# Designing a helical minibinder against an outer membrane lipoprotein carrier protein

The binder covers a patch of loops and strands on the outer membrane lipoprotein carrier protein of Paucidesulfovibrio, where proline, leucine and phenylalanine side chains lie among charged ones. The starting design, 81 residues long, meets it mainly through helices 1 and 3. All structures and binding changes here are computed, not measured.

Target: MRFIQWLTIFFLIFMLQLPAGAEDTTEVADKIQQRYETIQSFEADFTQRLTRAAIGTTTETKGRIWFQRPALVRWETREPEEAMETIVVTEDAVWDYLHELNTVNQMPVEQLLNSRTLMRFLTGSANLVEDFRVEGVWDGQEKLAEHWADSGLMLFRLVPHEPEPGMLFAYIGVEPETFILRRIMTVDFQGNGNEIHLENLTVDVDLDANLFTFTPPEGAVVNESMQ

Starting binder: NLEAQVERLKNRIEFYEQLKAKSSNVTEDDEEEFEEKVEKALELIEKVADKGEITEEDEEEFEELFEDIYDFLIKLYERRK

Predicted structure:
Amino acid sequence: MRFIQWLTIFFLIFMLQLPAGAEDTTEVADKIQQRYETIQSFEADFTQRLTRAAIGTTTETKGRIWFQRPALVRWETREPEEAMETIVVTEDAVWDYLHELNTVNQMPVEQLLNSRTLMRFLTGSANLVEDFRVEGVWDGQEKLAEHWADSGLMLFRLVPHEPEPGMLFAYIGVEPETFILRRIMTVDFQGNGNEIHLENLTVDVDLDANLFTFTPPEGAVVNESMQ
Amino acid sequence: NLEAQVERLKNRIEFYEQLKAKSSNVTEDDEEEFEEKVEKALELIEKVADKGEITEEDEEEFEELFEDIYDFLIKLYERRK
Repeated sequence: MRFIQWLTIFFLIFMLQLPAGAEDTTEVADKIQQRYETIQSFEADFTQRLTRAAIGTTTETKGRIWFQRPALVRWETREPEEAMETIVVTEDAVWDYLHELNTVNQMPVEQLLNSRTLMRFLTGSANLVEDFRVEGVWDGQEKLAEHWADSGLMLFRLVPHEPEPGMLFAYIGVEPETFILRRIMTVDFQGNGNEIHLENLTVDVDLDANLFTFTPPEGAVVNESMQ
Repeated sequence: NLEAQVERLKNRIEFYEQLKAKSSNVTEDDEEEFEEKVEKALELIEKVADKGEITEEDEEEFEELFEDIYDFLIKLYERRK
């Protein structure tokens, strides 16, 4: 009895030791998740960078985002002050308006969430605690995210618990004291990157409810799509 | 652009390692097949590096190799379910 108890205690102590550099990954994920869940609204400028690995090109898009919990979003691409594309997520649908073409595409909300990494986090469709392992503090050495090294953010690499072709891993940058998510990049197993930076971020603002409504402009072509 | 091709290979290798770590279905024959595909891609990378340039034919050859690796990895992914 006493000898067996000693071995059990030794085994438990050994099992509680974590590899160097992997400690408290769950605690960090909990803090980020808790902060993100407390935000009721925000607005920010965004920069989006899309990398297509096969041809080695990166395209950059800029605009503004507005969010209102539980899942209302306005995402507006601008060049630089003219709206080019406006995406509005309402309770019922996603509206995607292409200004130059005067064309509106309407789709189910579920389609958007699969293609918008930041929105997945902000709407609660991604769970950092359940779905990912945080690989600890990251110093920006990966080629796709090397430009994050001087950001002043705490940098982490997220690895899905279950392998996913569409997300080999992700990088996130959070504010050191508030744990507000400012940057995210997903990388698929083909090497394609989707990177979002938030700037001039203001949280828990009173937002005009009209931001989260959409009426097709006069003469617009309206398409319903499952694309 | 040879650096892009190297990164594409690295990401595929990492995905294979994730699949292997989470699946009892990855066999020794699977591992040998994957290693052969990776070796072909590494040989092409070395050939292009020695030439000092990447041609349109080289890019087409990369696409064929990476598509073959893609199909292999997707098959492994789907098999683990």

## Helices 1 and 3 along the target's loops

The first design combines E7V, I74E and R80K. Binder E7 has no steady contact, I74 rests on target P165 and F189, and R80 pairs with target E162. Per the model, these substitutions probably impair recognition severely. No reliable pose emerges, and placing a carboxylate against two nonpolar rings is a plausible cause.

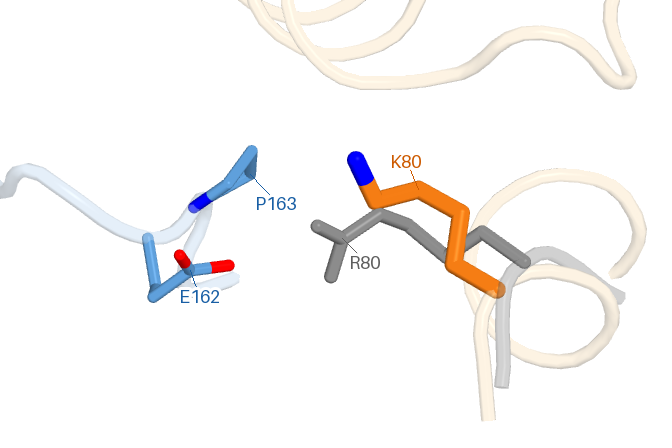
R80K overlaid on the earlier pose near target E162 and P163, with the old side chain gray, the new one orange and target residues blue. Here and below, any dashes link polar atoms that lie close in one sampled model; a bond that most other predictions lack is treated as absent in the text.

A4D changes a residue with no steady contact, while Y70F removes the hydroxyl from a ring lying on target F189 and Q190. Carrying both, the binder forms a predicted interaction far weaker than that of the best design so far. It has no dependable placement, and the old contacts do not explain why.

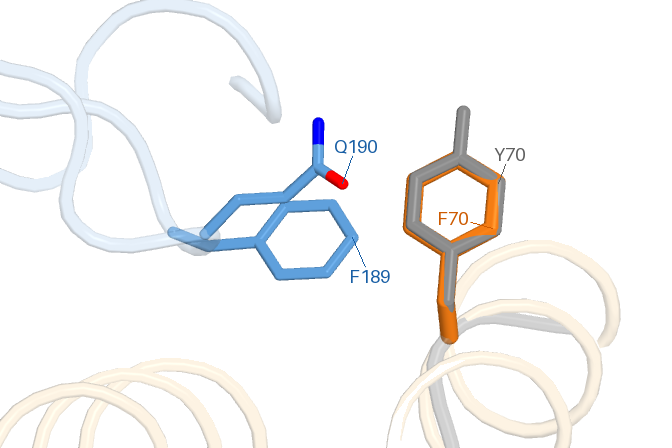
Y70F overlaid on the earlier pose beside target F189 and Q190.

Next come E14Q and E63S. Binder E14 forms a salt bridge with target R157, while E63 only grazes target A54. Computed binding is greatly weakened. The model cannot place this variant with confidence, perhaps because neutral glutamine gives up the charge pair.

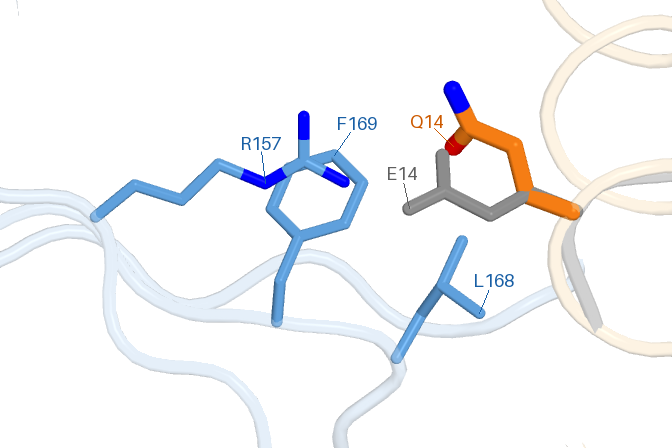
E14Q overlaid on the earlier pose near target R157, L168 and F169.

N11F, L19I and Y70M alter the binder's contacts with target L168, P163 and the F189/Q190 pair, respectively. This variant is expected to bind far less tightly. Without a trustworthy pose, the loss cannot be traced to any one position.

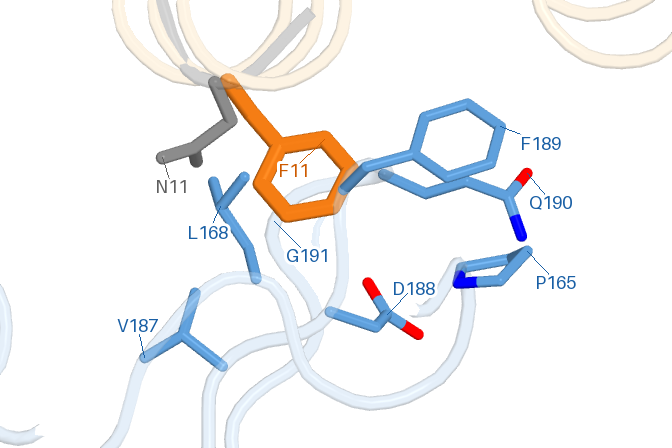
N11F overlaid on the earlier pose near target L168, V187 and F189.

## The middle of helix 1

N11V, E14M and F15Y change a residue touching target L168, the partner of target R157, and a ring nestled among target P163, E164, P165, L168 and F189. Per the model, recognition probably suffers severely. No clear pose forms; the lost charge or a hydroxyl in a largely nonpolar site could contribute.

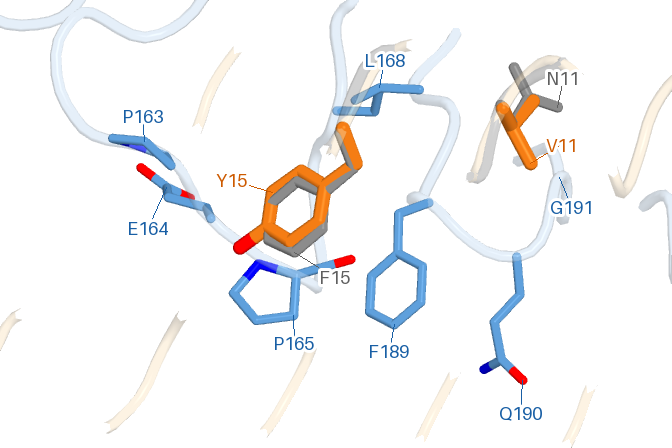
F15Y and N11V overlaid on the earlier pose near target P163, P165, L168 and F189.

Another design joins N11F, E14V and Y70M, at positions facing target L168, R157 and F189, respectively. Its predicted interaction is weaker than that of the best design so far. Binder F11 reaches further, to target F169, V187 and G191, but V14 keeps only target L168 and M70 only target F189. The added packing apparently fails to offset the losses.

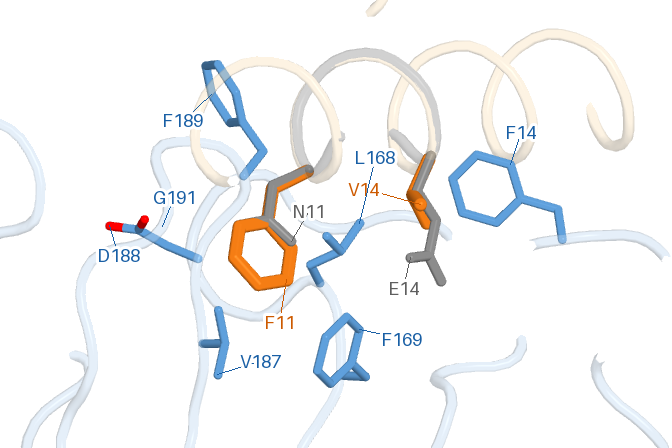
N11F and E14V near target L168, F169 and V187, with the old binder overlaid on the new pose.

E14K reverses the charge facing target R157, F15M replaces the nestled ring, and K22R changes a hydrogen-bond donor to the backbone of target H161. Computed binding drops sharply. The binder adopts a different pose, in which K14 has no steady partner, M15 loses target E164 and P165, and R22 bonds to target Q190. Repulsion from target R157 may help displace it.

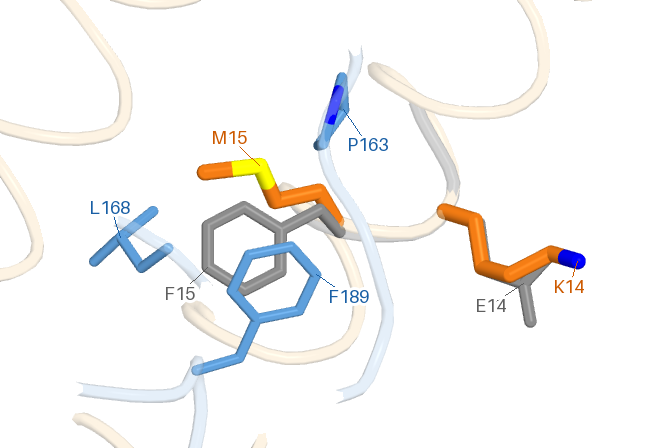
F15M and E14K near target P163, L168 and F189, with the old binder overlaid on the new pose.

## Around the target's F189

E7Y replaces a glutamate lacking steady contacts, and I74L reshapes the side chain on target P165 and F189. This variant is expected to bind more tightly and becomes the best design so far, so both substitutions carry forward. Binder Y7 hydrogen-bonds to target E142 and lies against target L144 and G191, while L74 keeps its partners. The new surface covered by tyrosine is the likelier explanation, though neither change is tested alone.

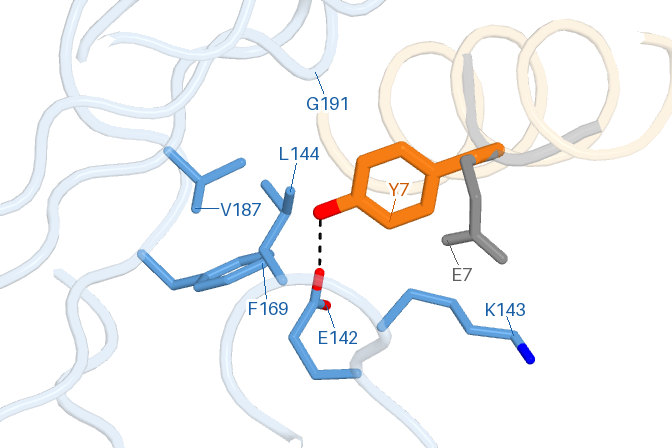
E7Y beside target E142, L144 and G191.

R12L, K22W and F66A follow. Binder R12 touches target Q190, K22 bonds to the backbone of target H161, and F66 has no steady target contact. Per the model, recognition is probably much impaired. Binder L12 now meets target F189 and W22 lies on target E162 and P163, but the H161 bond and the salt bridge to target R157 disappear. Removing a large ring at position 66 might also loosen the binder's fold.

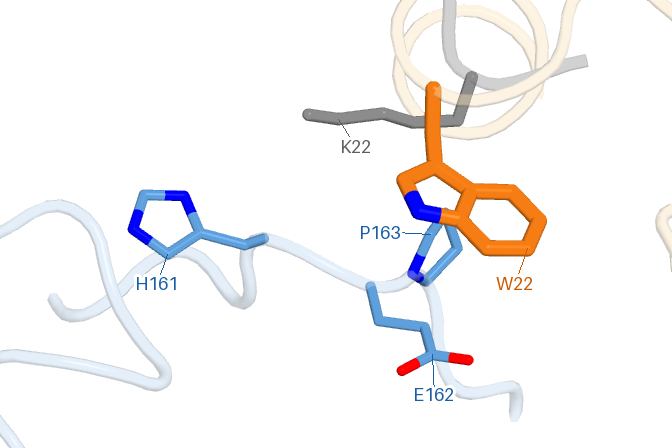
K22W beside target H161, E162 and P163.

N11F, F15D and Y70F change three binder residues that now all touch target F189. Carrying them, the binder forms a far weaker predicted interaction. It finds no reliable pose, plausibly because aspartate puts a charge where a ring packed among nonpolar groups.

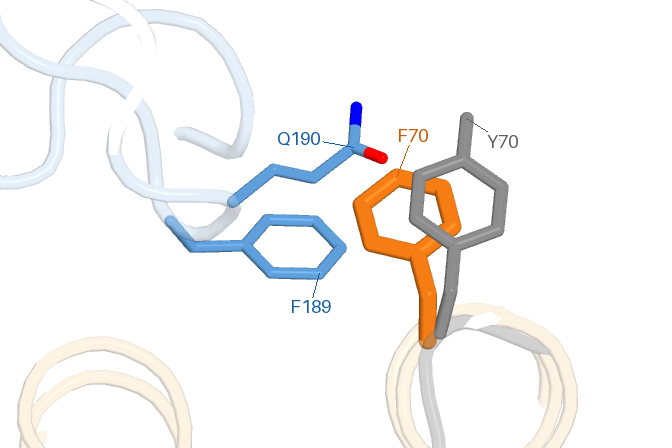
Y70F overlaid on the earlier pose next to target F189 and Q190.

R8L changes the residue on target A53 and A54, and F15W enlarges the ring between target P163, P165, L168 and F189. Computed binding is weakened. Binder L8 keeps both alanines, but W15 loses target P163 through P165, and Y7 trades its bond to target E142 for one to the backbone of target G191. The indole seems to fit this site poorly.

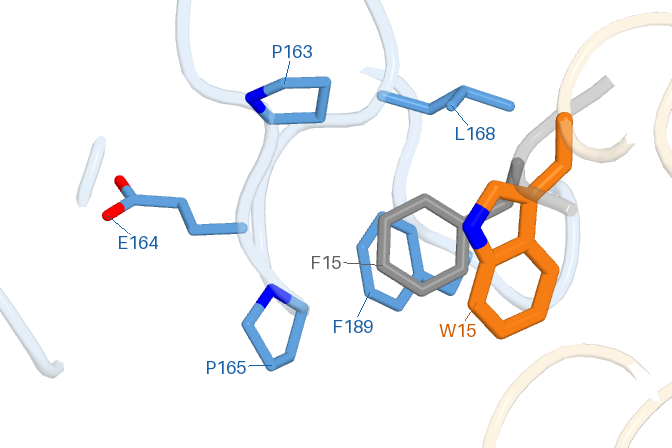
F15W among target P163, P165, L168 and F189.

Y70F and L73W alter two helix 3 residues resting on target F189. This pair is expected to bind far less tightly. The model offers no dependable pose, and crowding by tryptophan is one possibility. Every design containing Y70F fares similarly, but none isolates it.

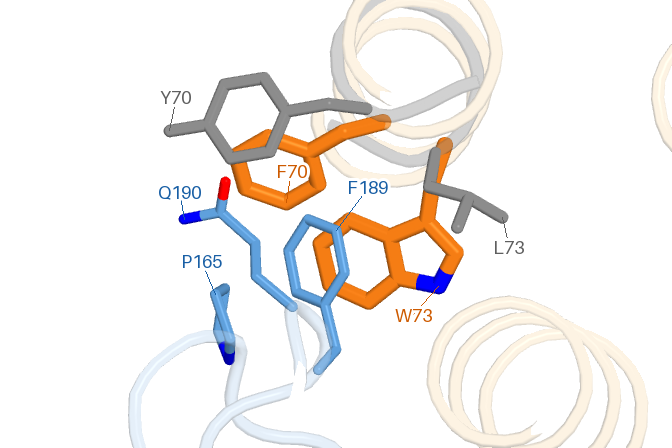
Y70F and L73W overlaid on the earlier pose near target P165, F189 and Q190.

## The proline loop and the margins

F15Y adds a hydroxyl to the ring beside target P163 and P165, while R80I replaces the partner of target E162. Per the model, recognition is probably impaired. Binder Y15 loses target P163, and I80 makes no steady contact. A shifted ring, the missing salt bridge or both could be responsible.

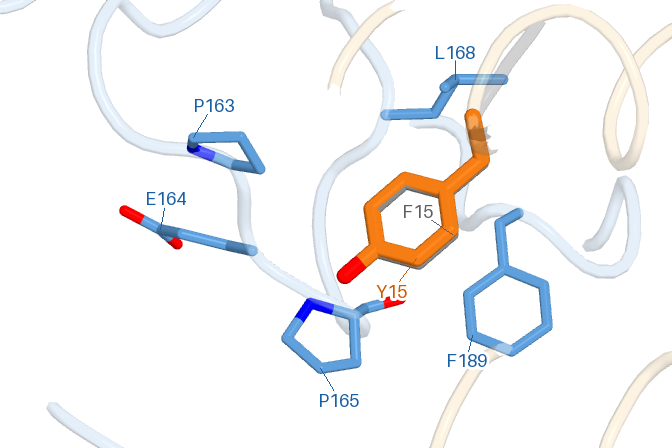
F15Y near target P163, P165, L168 and F189, with the old binder overlaid on the new pose.

Q5N, Y7K and L74W change a residue brushing target A54, the tyrosine on target E142, L144 and G191, and the leucine on target P165 and F189. The predicted interaction is weaker than that of the best design so far. Binder N5 has no steady contact, K7 only grazes target K143, and W74 gains no partners. Losing the tyrosine's packing is a likely cost.

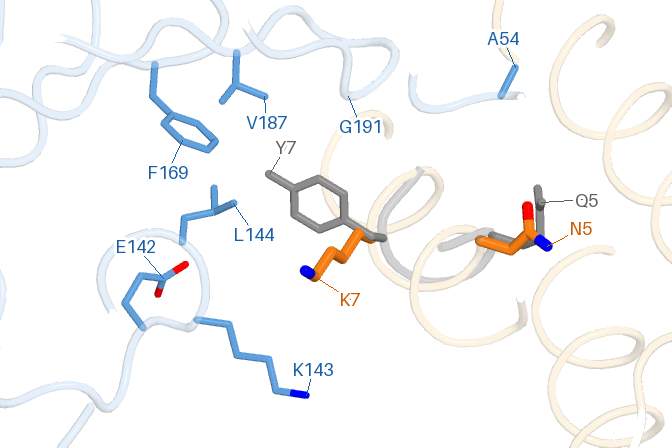
Y7K and Q5N near target A54, E142, K143 and L144.

N11R, Y70S and R80M arrive together. Binder N11 touches target L168, F189 and G191, Y70 covers target F189 and Q190, and R80 pairs with target E162. Computed binding improves, and all three carry forward. Binder R11 forms a salt bridge with target E142 and lies along target L168, F169 and G191, despite the like charge of target R157 nearby. Binder S70 retains target F189, M80 has no steady contact, and Y7 now bonds to the backbone of target G191. Arginine's mix of charge and reach probably helps, although it is not isolated.

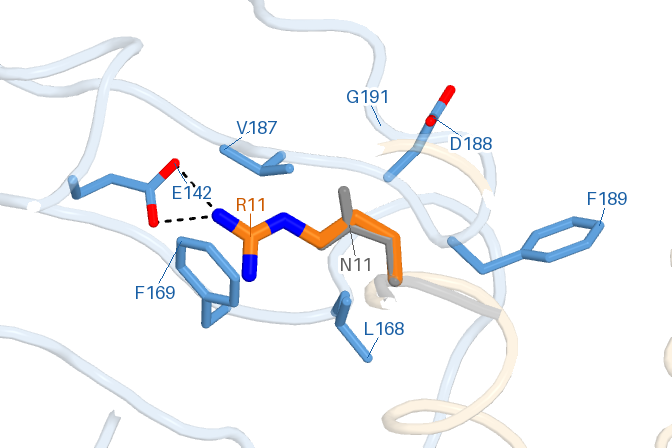
N11R near target E142, L168 and F169, with the old binder overlaid on the new pose.

On helix 2, E35R changes a residue without steady contacts and V38A shortens one touching target F10. This variant is expected to bind about as tightly, and neither substitution is kept. Binder R35 finds no steady partner and A38 merely brushes target W6, suggesting that this margin contributes little.

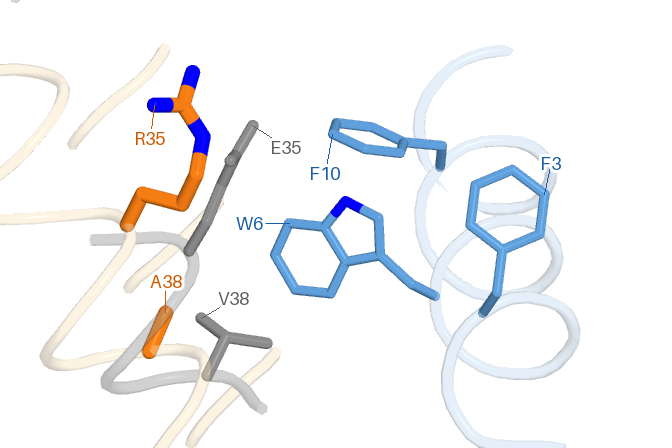
V38A and E35R near target F3, W6 and F10.

## What the target's surface favors

The best design overall carries E7Y, N11R, Y70S, I74L and R80M. Its modelled interface is confident, and its predicted binding is far better than that of the start.

Final binder: NLEAQVYRLKRRIEFYEQLKAKSSNVTEDDEEEFEEKVEKALELIEKVADKGEITEEDEEEFEELFEDISDFLLKLYERMK

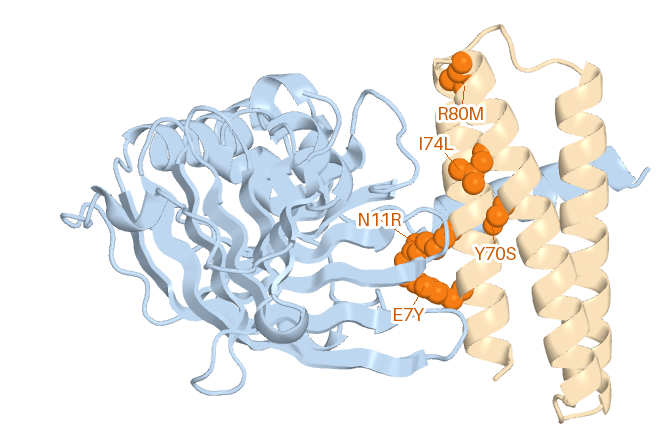
The final complex, with the target pale blue, the binder pale orange and side chains that differ from the start as orange spheres.

The predictions favor a nonpolar center, with binder F15 among target P163, P165, L168 and F189, supported by leucines at binder positions 73 and 74. At the rim, they favor tyrosine at binder position 7 for target L144 and G191, arginine at 11 for target E142, and lysine at 22 for the backbone of target H161.

Binder position 70 can be small, and the salt bridge from position 80 appears dispensable. Glutamate remains the safest choice at binder position 14, since every replacement appears in a poorer design, although its bridge to target R157 is absent from the final model.

The predictions argue against replacing binder F15, putting acids at 15 or 74, and using tryptophan at 73 or 74. Because every design changes several residues, these preferences remain inferences.